# Nanobody mutations against a DUF3592 domain-containing protein

The target was a DUF3592 domain-containing protein from Coprobacillaceae.

Target sequence: MTETTGSIINIVNTGQVITLTVKYIVDHHVYSFKEEAVLKPARQLLLFKSKRKVPVLGTLRVGQEVTVYYDEKHPSTAYLKDNAR

Starting nanobody, numbered sequentially along the chain: EVQLVESGGGVVQPGGSLRLSCAASGFDFDLTFMSWVRQAPGKGPEWVSYILVPGSYKRYADSVKGRFTISRDNSKNTLYLQMNSLRPEDTALYYCAKPPIVSDDSGSILSSQGTLVTVSS

The two are predicted to dock like this:
């Protein structure tokens, strides 16, 4: 896998699932993929468990730059760096 | 209607500087990757630079790296190319463009006009 920089172009939040559309350039061509944002508990205070979840990537914005790993042989096969617990 | 209008070209001596501008309209500029392409007399198009969104990530052809700087002002829908230390081989018609999508038949949006840069003593 090879690393590059991409941009979040769209965010769709259904309340339970956040889907990101990411674009990036390989060999002067624009590629894209969609990926669900991985979530983590917002707060883990012992006295009160929060049920709210937030993206592991932090606050997400359209236009945000992100690190993309892609397959050199098939550049449309890609995923986000650090979108994991 | 998508429009890209380049300006800022001219005649300059070797070692000189120029700043090109590209005014964009008719599409969502602040969510669109942008590029500069140039075409020297008698040659095919040559990619010069691209810039992502919002504009911190930039890449350059080796022939211009260190001398040219691409930038964008998303509030003005404008793309820039600052050209320093110009050389005669930089002489070309310069176009701004949206980089091509991996599908080969999606026609690139290019300005038909471009802006001419001539570097000559």
């Amino acid at each position: 896998m090879t690393e590059t920089t991409g941009s979040i172009i769209n965010i769709v939040n259904t309340g339970q699932v956040i889907t990101l559309t990411v674009k990036y350039i390989v060999d002067h061509h624009v590629y894209s993929f969609k990926e669900e944002a991985v979530l983590k508990p917002a707060r883990q205070l012992l006295l009160f468990k929060s049920k709210r979840k937030v993206p592991v990537l932090g606050t997400l914005r359209v236009g945000q730059e992100v690190t993309v790993y892609y397959d050199e042989k098939h550049p449309s096969t890609a995923y986000l760096k650090d979108n994991a617990r | 209607e998508v429009q890209l209008v380049e300006s800022g070209g001219g005649v300059v001596q070797p070692g000189g500087s120029l700043r090109l501008s590209c005014a964009a309209s008719g599409f969502d500029f602040d969510l669109t990757f942008m590029s500069w392409v140039r075409q020297a007399p008698g040659k095919g198009p040559e990619w010069v630079s691209y810039i992502l969104v919002p504009g911190s990530y930039k890449r350059y052809a080796d022939s211009v790296k260190g001398r040219f700087t691409i930038s964008r002002d998303n509030s003005k829908n404008t793309l820039y190319l600052q050209m320093n230390s110009l050389r005669p081989e930089d002489t070309a018609l310069y176009y701004c463009a949206k980089p091509p999508i991996v599908s080969d038949d999606s026609g690139s949006i290019l300005s038909s006009q471009g802006t001419l840069v001539t570097v000559s003593s």

All structures and binding changes described here were computed, not measured.

1. The paired nanobody mutations Phe33Met and Ser56Arg were predicted to weaken binding greatly. In the starting design, Phe33 in the first binding loop (CDR1) lay against the target's strand residues Ser7, Lys23, Tyr24, Ile25 and Val30, while Ser56 in CDR2 had a backbone hydrogen bond with target Glu65. The variant could not be placed reliably, so neither the flexible methionine nor the long, charged arginine could be singled out.

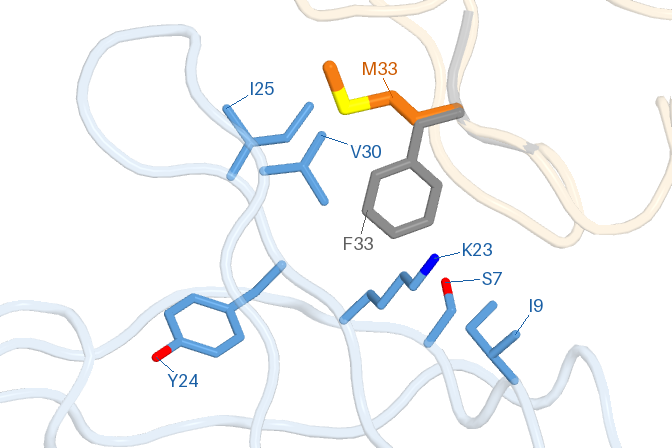
Phe33Met overlaid on the earlier pose near target Ser7, Ile25 and Val30, with the old side chain gray, the new one orange and target residues blue. Each close-up shows one of several predicted models, with close polar atoms joined by dashes; the description keeps to bonds found in a majority of the models.

2. With Leu31Tyr and Phe33Tyr, predicted affinity was far lower than for the starting design, still the current lead. The binder's Leu31 had only grazed target Ile9 and Val62, and no dependable binding mode emerged afterward. The added hydroxyl at 33 may have fitted poorly, although the bulkier residue at 31 could also have been responsible.

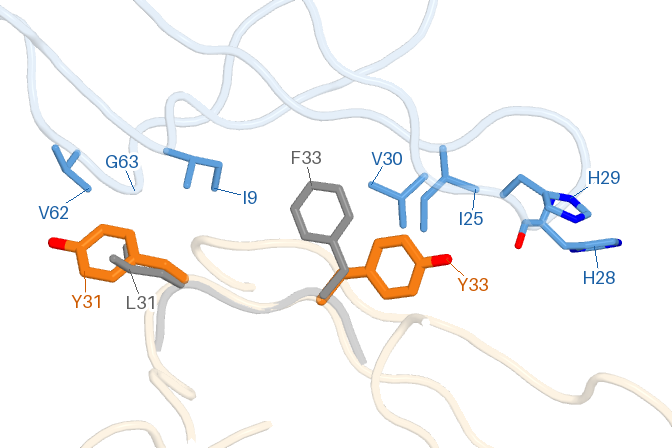
Phe33Tyr and Leu31Tyr overlaid on the earlier pose, with target Ile9, Ile25, Val30 and Val62.

3. Val53Thr underperformed in silico. This CDR2 position kept its backbone hydrogen bond to target Ser7, and threonine added another hydrogen bond to the same residue. A polar group must shed water to bond at an interface, and here the new bond may not have repaid that cost.

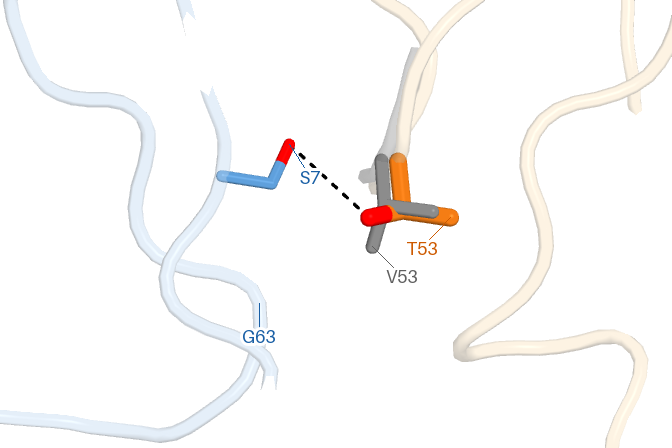
Val53Thr beside target Ser7 and Gly63.

4. Pro100Thr with Val102Tyr was computed to be strongly unfavorable. Both original CDR3 residues had paired their backbones with that of target Val30, with Pro100 resting on target His29 and Val102 on target Tyr31. The variant's position was uncertain. Losing proline's rigidity or adding a large ring might have disrupted the pairing.

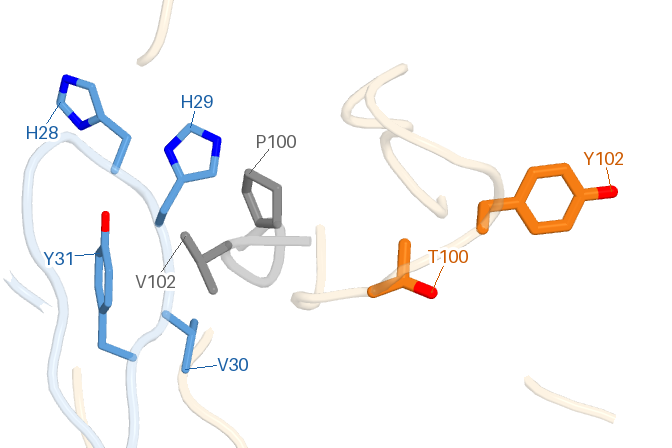
Val102Tyr and Pro100Thr overlaid on the earlier pose, with target His29, Val30 and Tyr31.

5. Ser103Asp was predicted to strengthen binding, and the variant became the current lead. Neither serine nor aspartate at this CDR3 position touched the target consistently, so the contacts did not explain the gain.

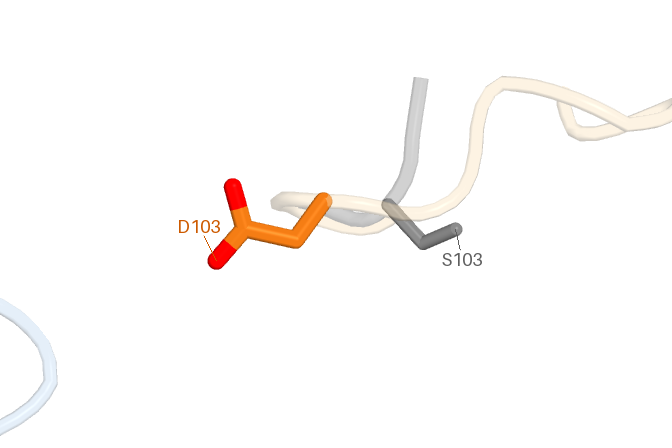
Ser103Asp, with no target residue near enough to be drawn.

6. Ser56His outperformed the current lead in silico and was carried forward. In that lead, the binder's Ser56 only brushed target Glu65, whereas histidine packed against it and had a backbone hydrogen bond with it. The larger, polar ring plausibly offered the glutamate more surface to settle against.

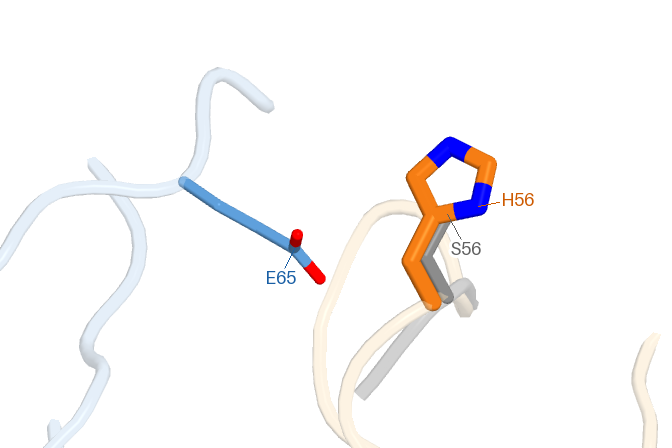
Ser56His next to target Glu65.

7. Predicted affinity was higher with Pro54Ser and Ile109His, and both joined the current lead. Proline in CDR2 had simply rested on target Glu65; serine kept that contact and added a hydrogen bond. Binder position 109 made no lasting contact either way. The gain came despite the binder losing Leu52's contact with target Ile25 and the backbone hydrogen bonds from Val53 to target Ser7 and from His56 to target Glu65. Serine's hydroxyl was a plausible cause, but the mutations were not tested separately.

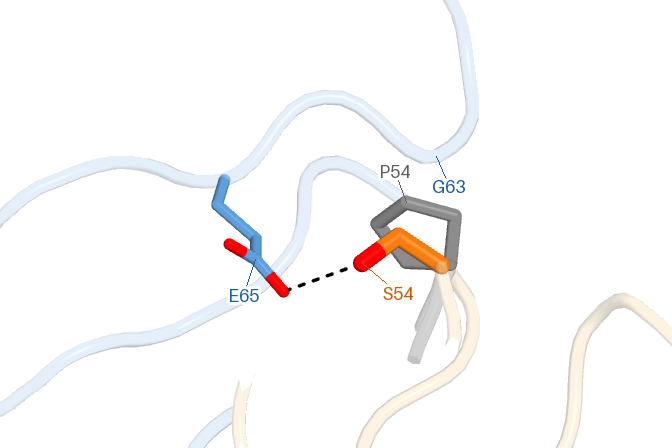
Pro54Ser with target Gly63 and Glu65.

8. Phe33Val was computed to be highly unfavorable. Phenylalanine had spanned target Ser7, Lys23, Tyr24, Ile25 and Val30, but valine reached only Ile25. Being hydrophobic was apparently not enough, as this surface seemed to need the reach of a broad, flat ring.

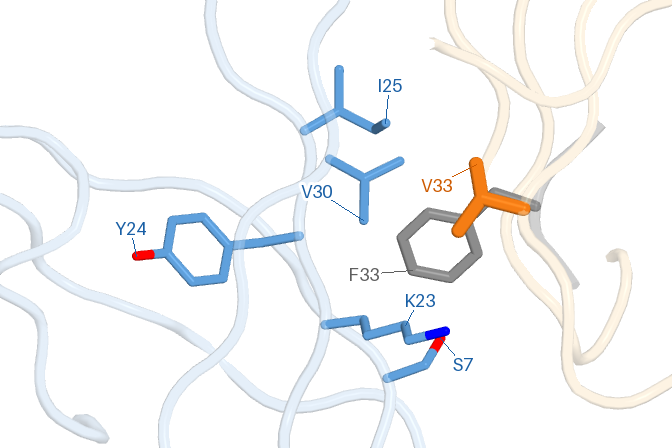
Phe33Val facing target Ser7, Lys23, Tyr24, Ile25 and Val30.

9. Together, Tyr50Phe and Tyr57Ala were predicted to weaken binding. Binder residue 50 still lay on target Ile25, and residue 57 retained its contact with target Thr5 and its backbone hydrogen bond with target Glu65. The binder's Leu52 even regained target Ile25. These contacts left the decline unexplained, though the missing hydroxyl at 50 or ring at 57 may have mattered.

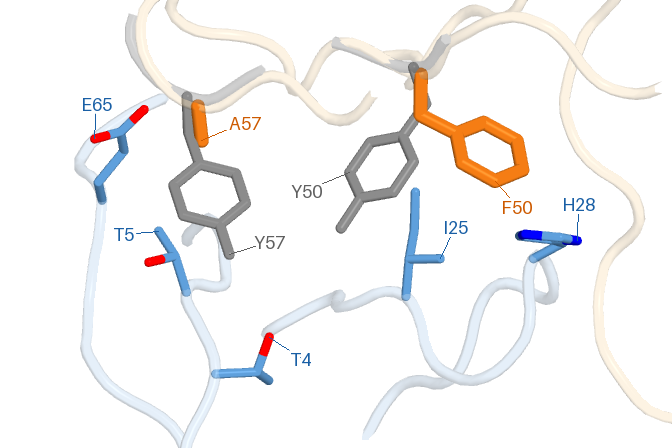
Tyr57Ala and Tyr50Phe near target Thr5, Ile25 and Glu65.

10. Pro100Leu underperformed in silico by a wide margin. Leucine preserved the contact with target His29 and the backbone pairing with target Val30, and its CDR3 neighbors gained packing. Farther away, the binder's Tyr57 traded its backbone hydrogen bond with target Glu65 for simple contact. Such modest shifts suggested that proline's value lay in restraining the loop.

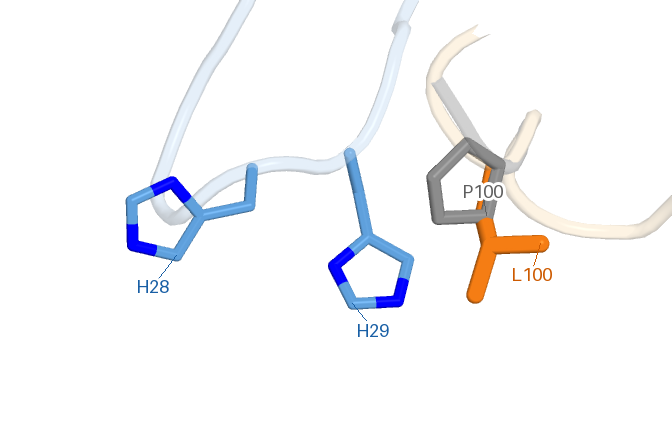
Pro100Leu beside target His28 and His29.

11. Combining Ser54Asp with Pro99Tyr left predicted affinity much lower. Aspartate formed a salt bridge with target Arg61 but put its negative charge close to that of target Glu65. Tyrosine exchanged proline's contact with target Val30 for packing on target Ile25 and His28, with a hydrogen bond to the latter. Meanwhile, binder residues 100 and 102 lost their backbone pairing with target Val30. Charge repulsion, the lost pairing or both probably outweighed the new contacts.

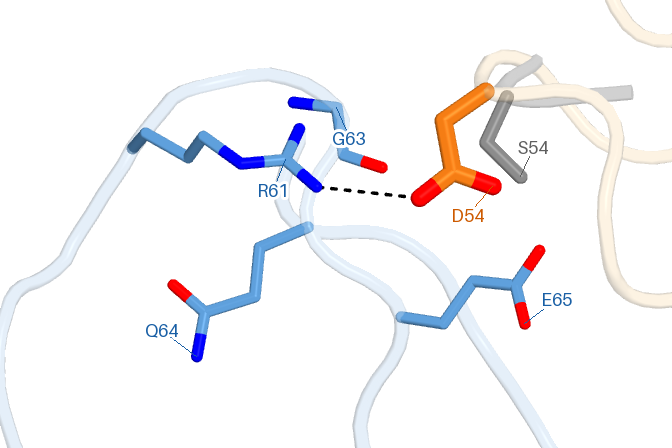
Ser54Asp among target Arg61, Gly63, Gln64 and Glu65.

12. Leu52Arg was predicted to weaken binding sharply. This CDR2 leucine had sat against target Thr5 and Gly6, and the arginine variant gave no trustworthy complex. Glycine lets a partner approach the strand closely, which may have left little room for a long, charged side chain.

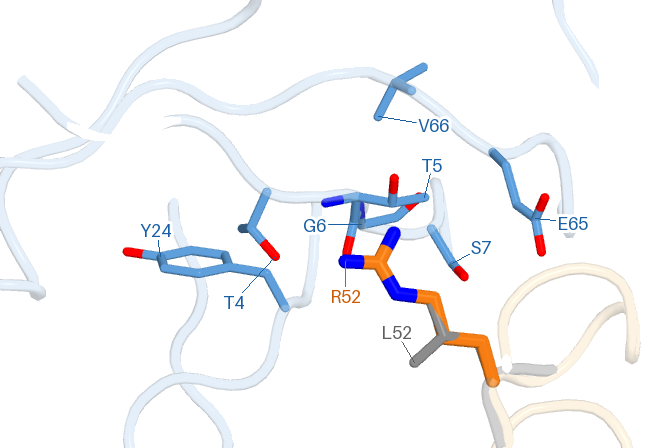
Leu52Arg overlaid on the earlier pose, near target Thr5, Gly6, Ser7 and Glu65.

13. For Phe33Pro, predicted affinity was far lower. Like valine, proline touched only target Ile25, leaving the rest of phenylalanine's patch uncovered. Proline can also strain a backbone, but the similar result with valine pointed to lost packing as the shared cause.

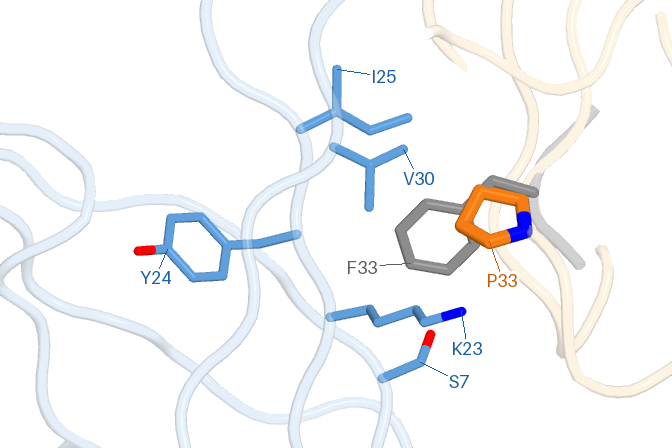
Phe33Pro with target Ser7, Lys23, Tyr24, Ile25 and Val30.

14. Pro100Glu was computed to be unfavorable. Glutamate held the backbone hydrogen bond with target Val30 but no longer leaned on target His29, which the binder's Val102 now touched. Since leucine had kept that contact and fared worse still, the loss of proline's rigidity fitted both results better than the loss of packing did.

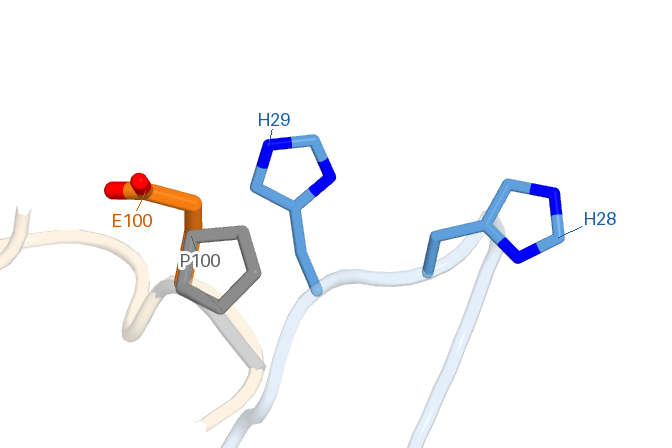
Pro100Glu near target His28 and His29.

15. The variant carrying Pro99Ser and Pro100Arg heavily underperformed in silico. The binder's consecutive prolines had rested on target Val30 and His29, respectively, and without them its placement was unreliable. Removing both may have loosened the stretch of CDR3 that paired with the target's strand.

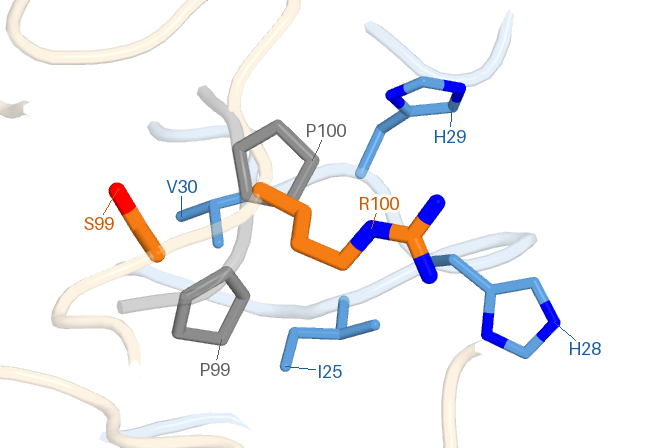
Pro100Arg and Pro99Ser with target Ile25, His28, His29 and Val30.

16. Predicted affinity was lower after Tyr50Trp and Ser54Trp. Tryptophan at 50 met target Ile25, as tyrosine had. At 54, it spread over target Arg61, Gly63 and Gln64 and gave up serine's hydrogen bond and packing with target Glu65. That exchange may have been costly, although extra bulk at 50 could have contributed.

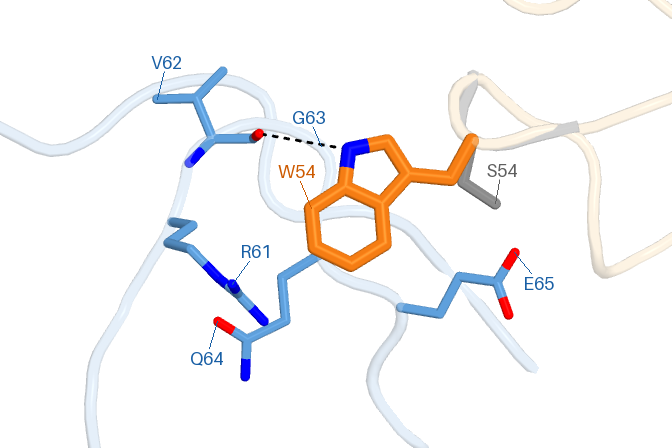
Ser54Trp alongside target Arg61, Gly63, Gln64 and Glu65.

17. Ile101Met plus Val102Leu was predicted to weaken binding. Methionine settled against target Val30, which isoleucine had only skimmed. Leucine stayed on target Tyr31 but lost the backbone pairing with target Val30. The added packing seemed a poor substitute for that hydrogen bond.

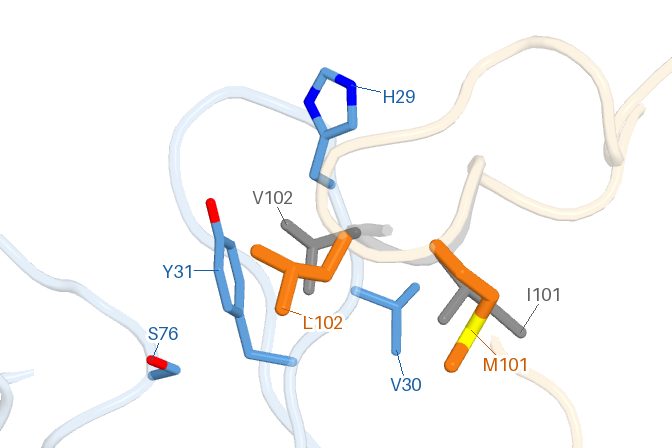
Val102Leu and Ile101Met near target His29, Val30 and Tyr31.

18. Leu31Lys and Ser54Gly were computed to be unfavorable as a pair. Lysine made fuller contact with target Ile9 and Val62 than leucine had. Glycine, lacking a side chain, lost the hydrogen bond to target Glu65 and hardly reached it. That loss was a plausible cause, though an effect of lysine's charge could not be excluded.

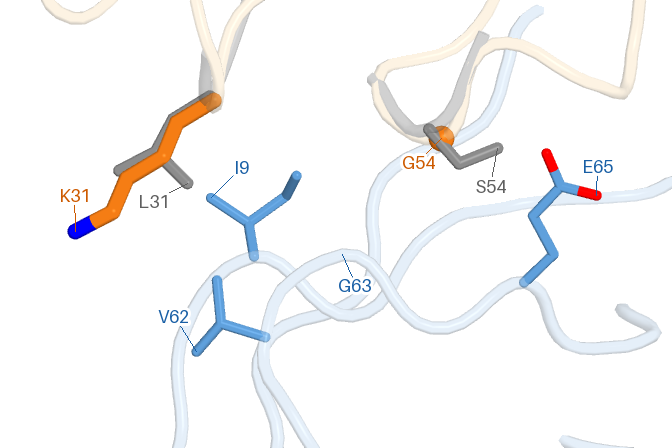
Leu31Lys and Ser54Gly with target Ile9, Val62, Gly63 and Glu65.

19. Ser54Thr left predicted affinity essentially unchanged, and the current lead kept its serine. Threonine maintained the hydrogen bond to target Glu65 while its packing shifted to target Gly63. This supported the idea that a small side chain with a hydroxyl suited the position.

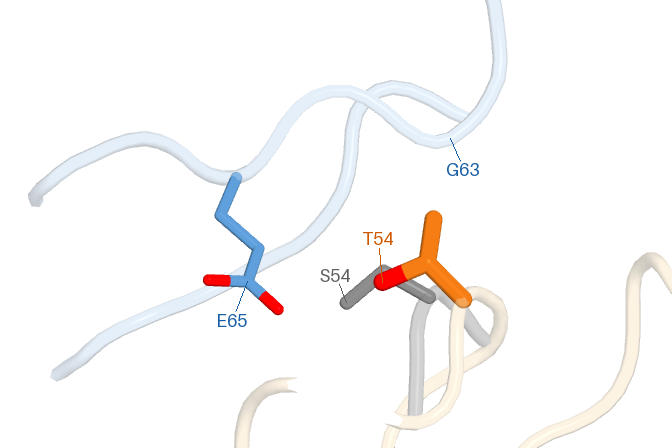
Ser54Thr beside target Gly63 and Glu65.

The best design overall came from trial 7 and carried Pro54Ser, Ser56His, Ser103Asp and Ile109His. Its predicted affinity was far higher than that of the starting nanobody, and its interface was modelled with confidence.

Final sequence: EVQLVESGGGVVQPGGSLRLSCAASGFDFDLTFMSWVRQAPGKGPEWVSYILVSGHYKRYADSVKGRFTISRDNSKNTLYLQMNSLRPEDTALYYCAKPPIVDDDSGSHLSSQGTLVTVSS

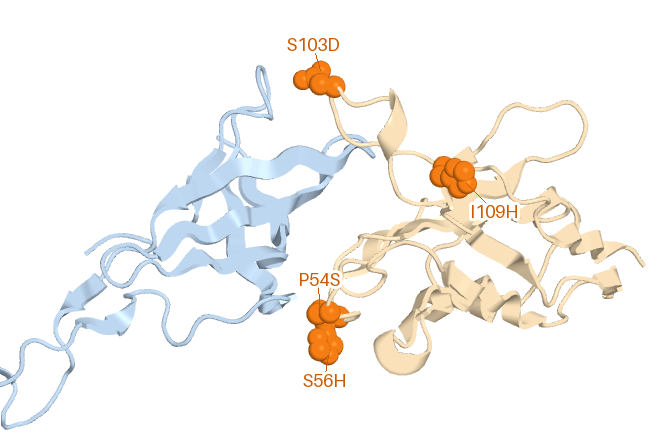
The whole final complex, with the target pale blue, the binder pale orange and the side chains that differ from the start as orange spheres.

For this target, the predictions favored phenylalanine at binder position 33, covering the strand surface around target Ile25, where valine and proline fell far short. In CDR3, they favored prolines at 99 and 100 and valine at 102, with the backbones of 100 and 102 paired to target Val30. Of these CDR3 residues, only Pro100 was tested alone.

In CDR2, the predictions preferred leucine at 52, valine at 53, serine or threonine at 54 to hydrogen-bond with target Glu65, and histidine over serine at 56. The binder's aromatic Trp47, Tyr50 and Tyr57 completed the interface on target His28, Ile25 and Thr5, respectively, and aspartate at 103 helped without any steady contact. The predictions argued against arginine at 52 and, less certainly, a negative charge beside target Glu65. They also tended to disfavor extra packing when it came at the expense of the backbone pairing with target Val30.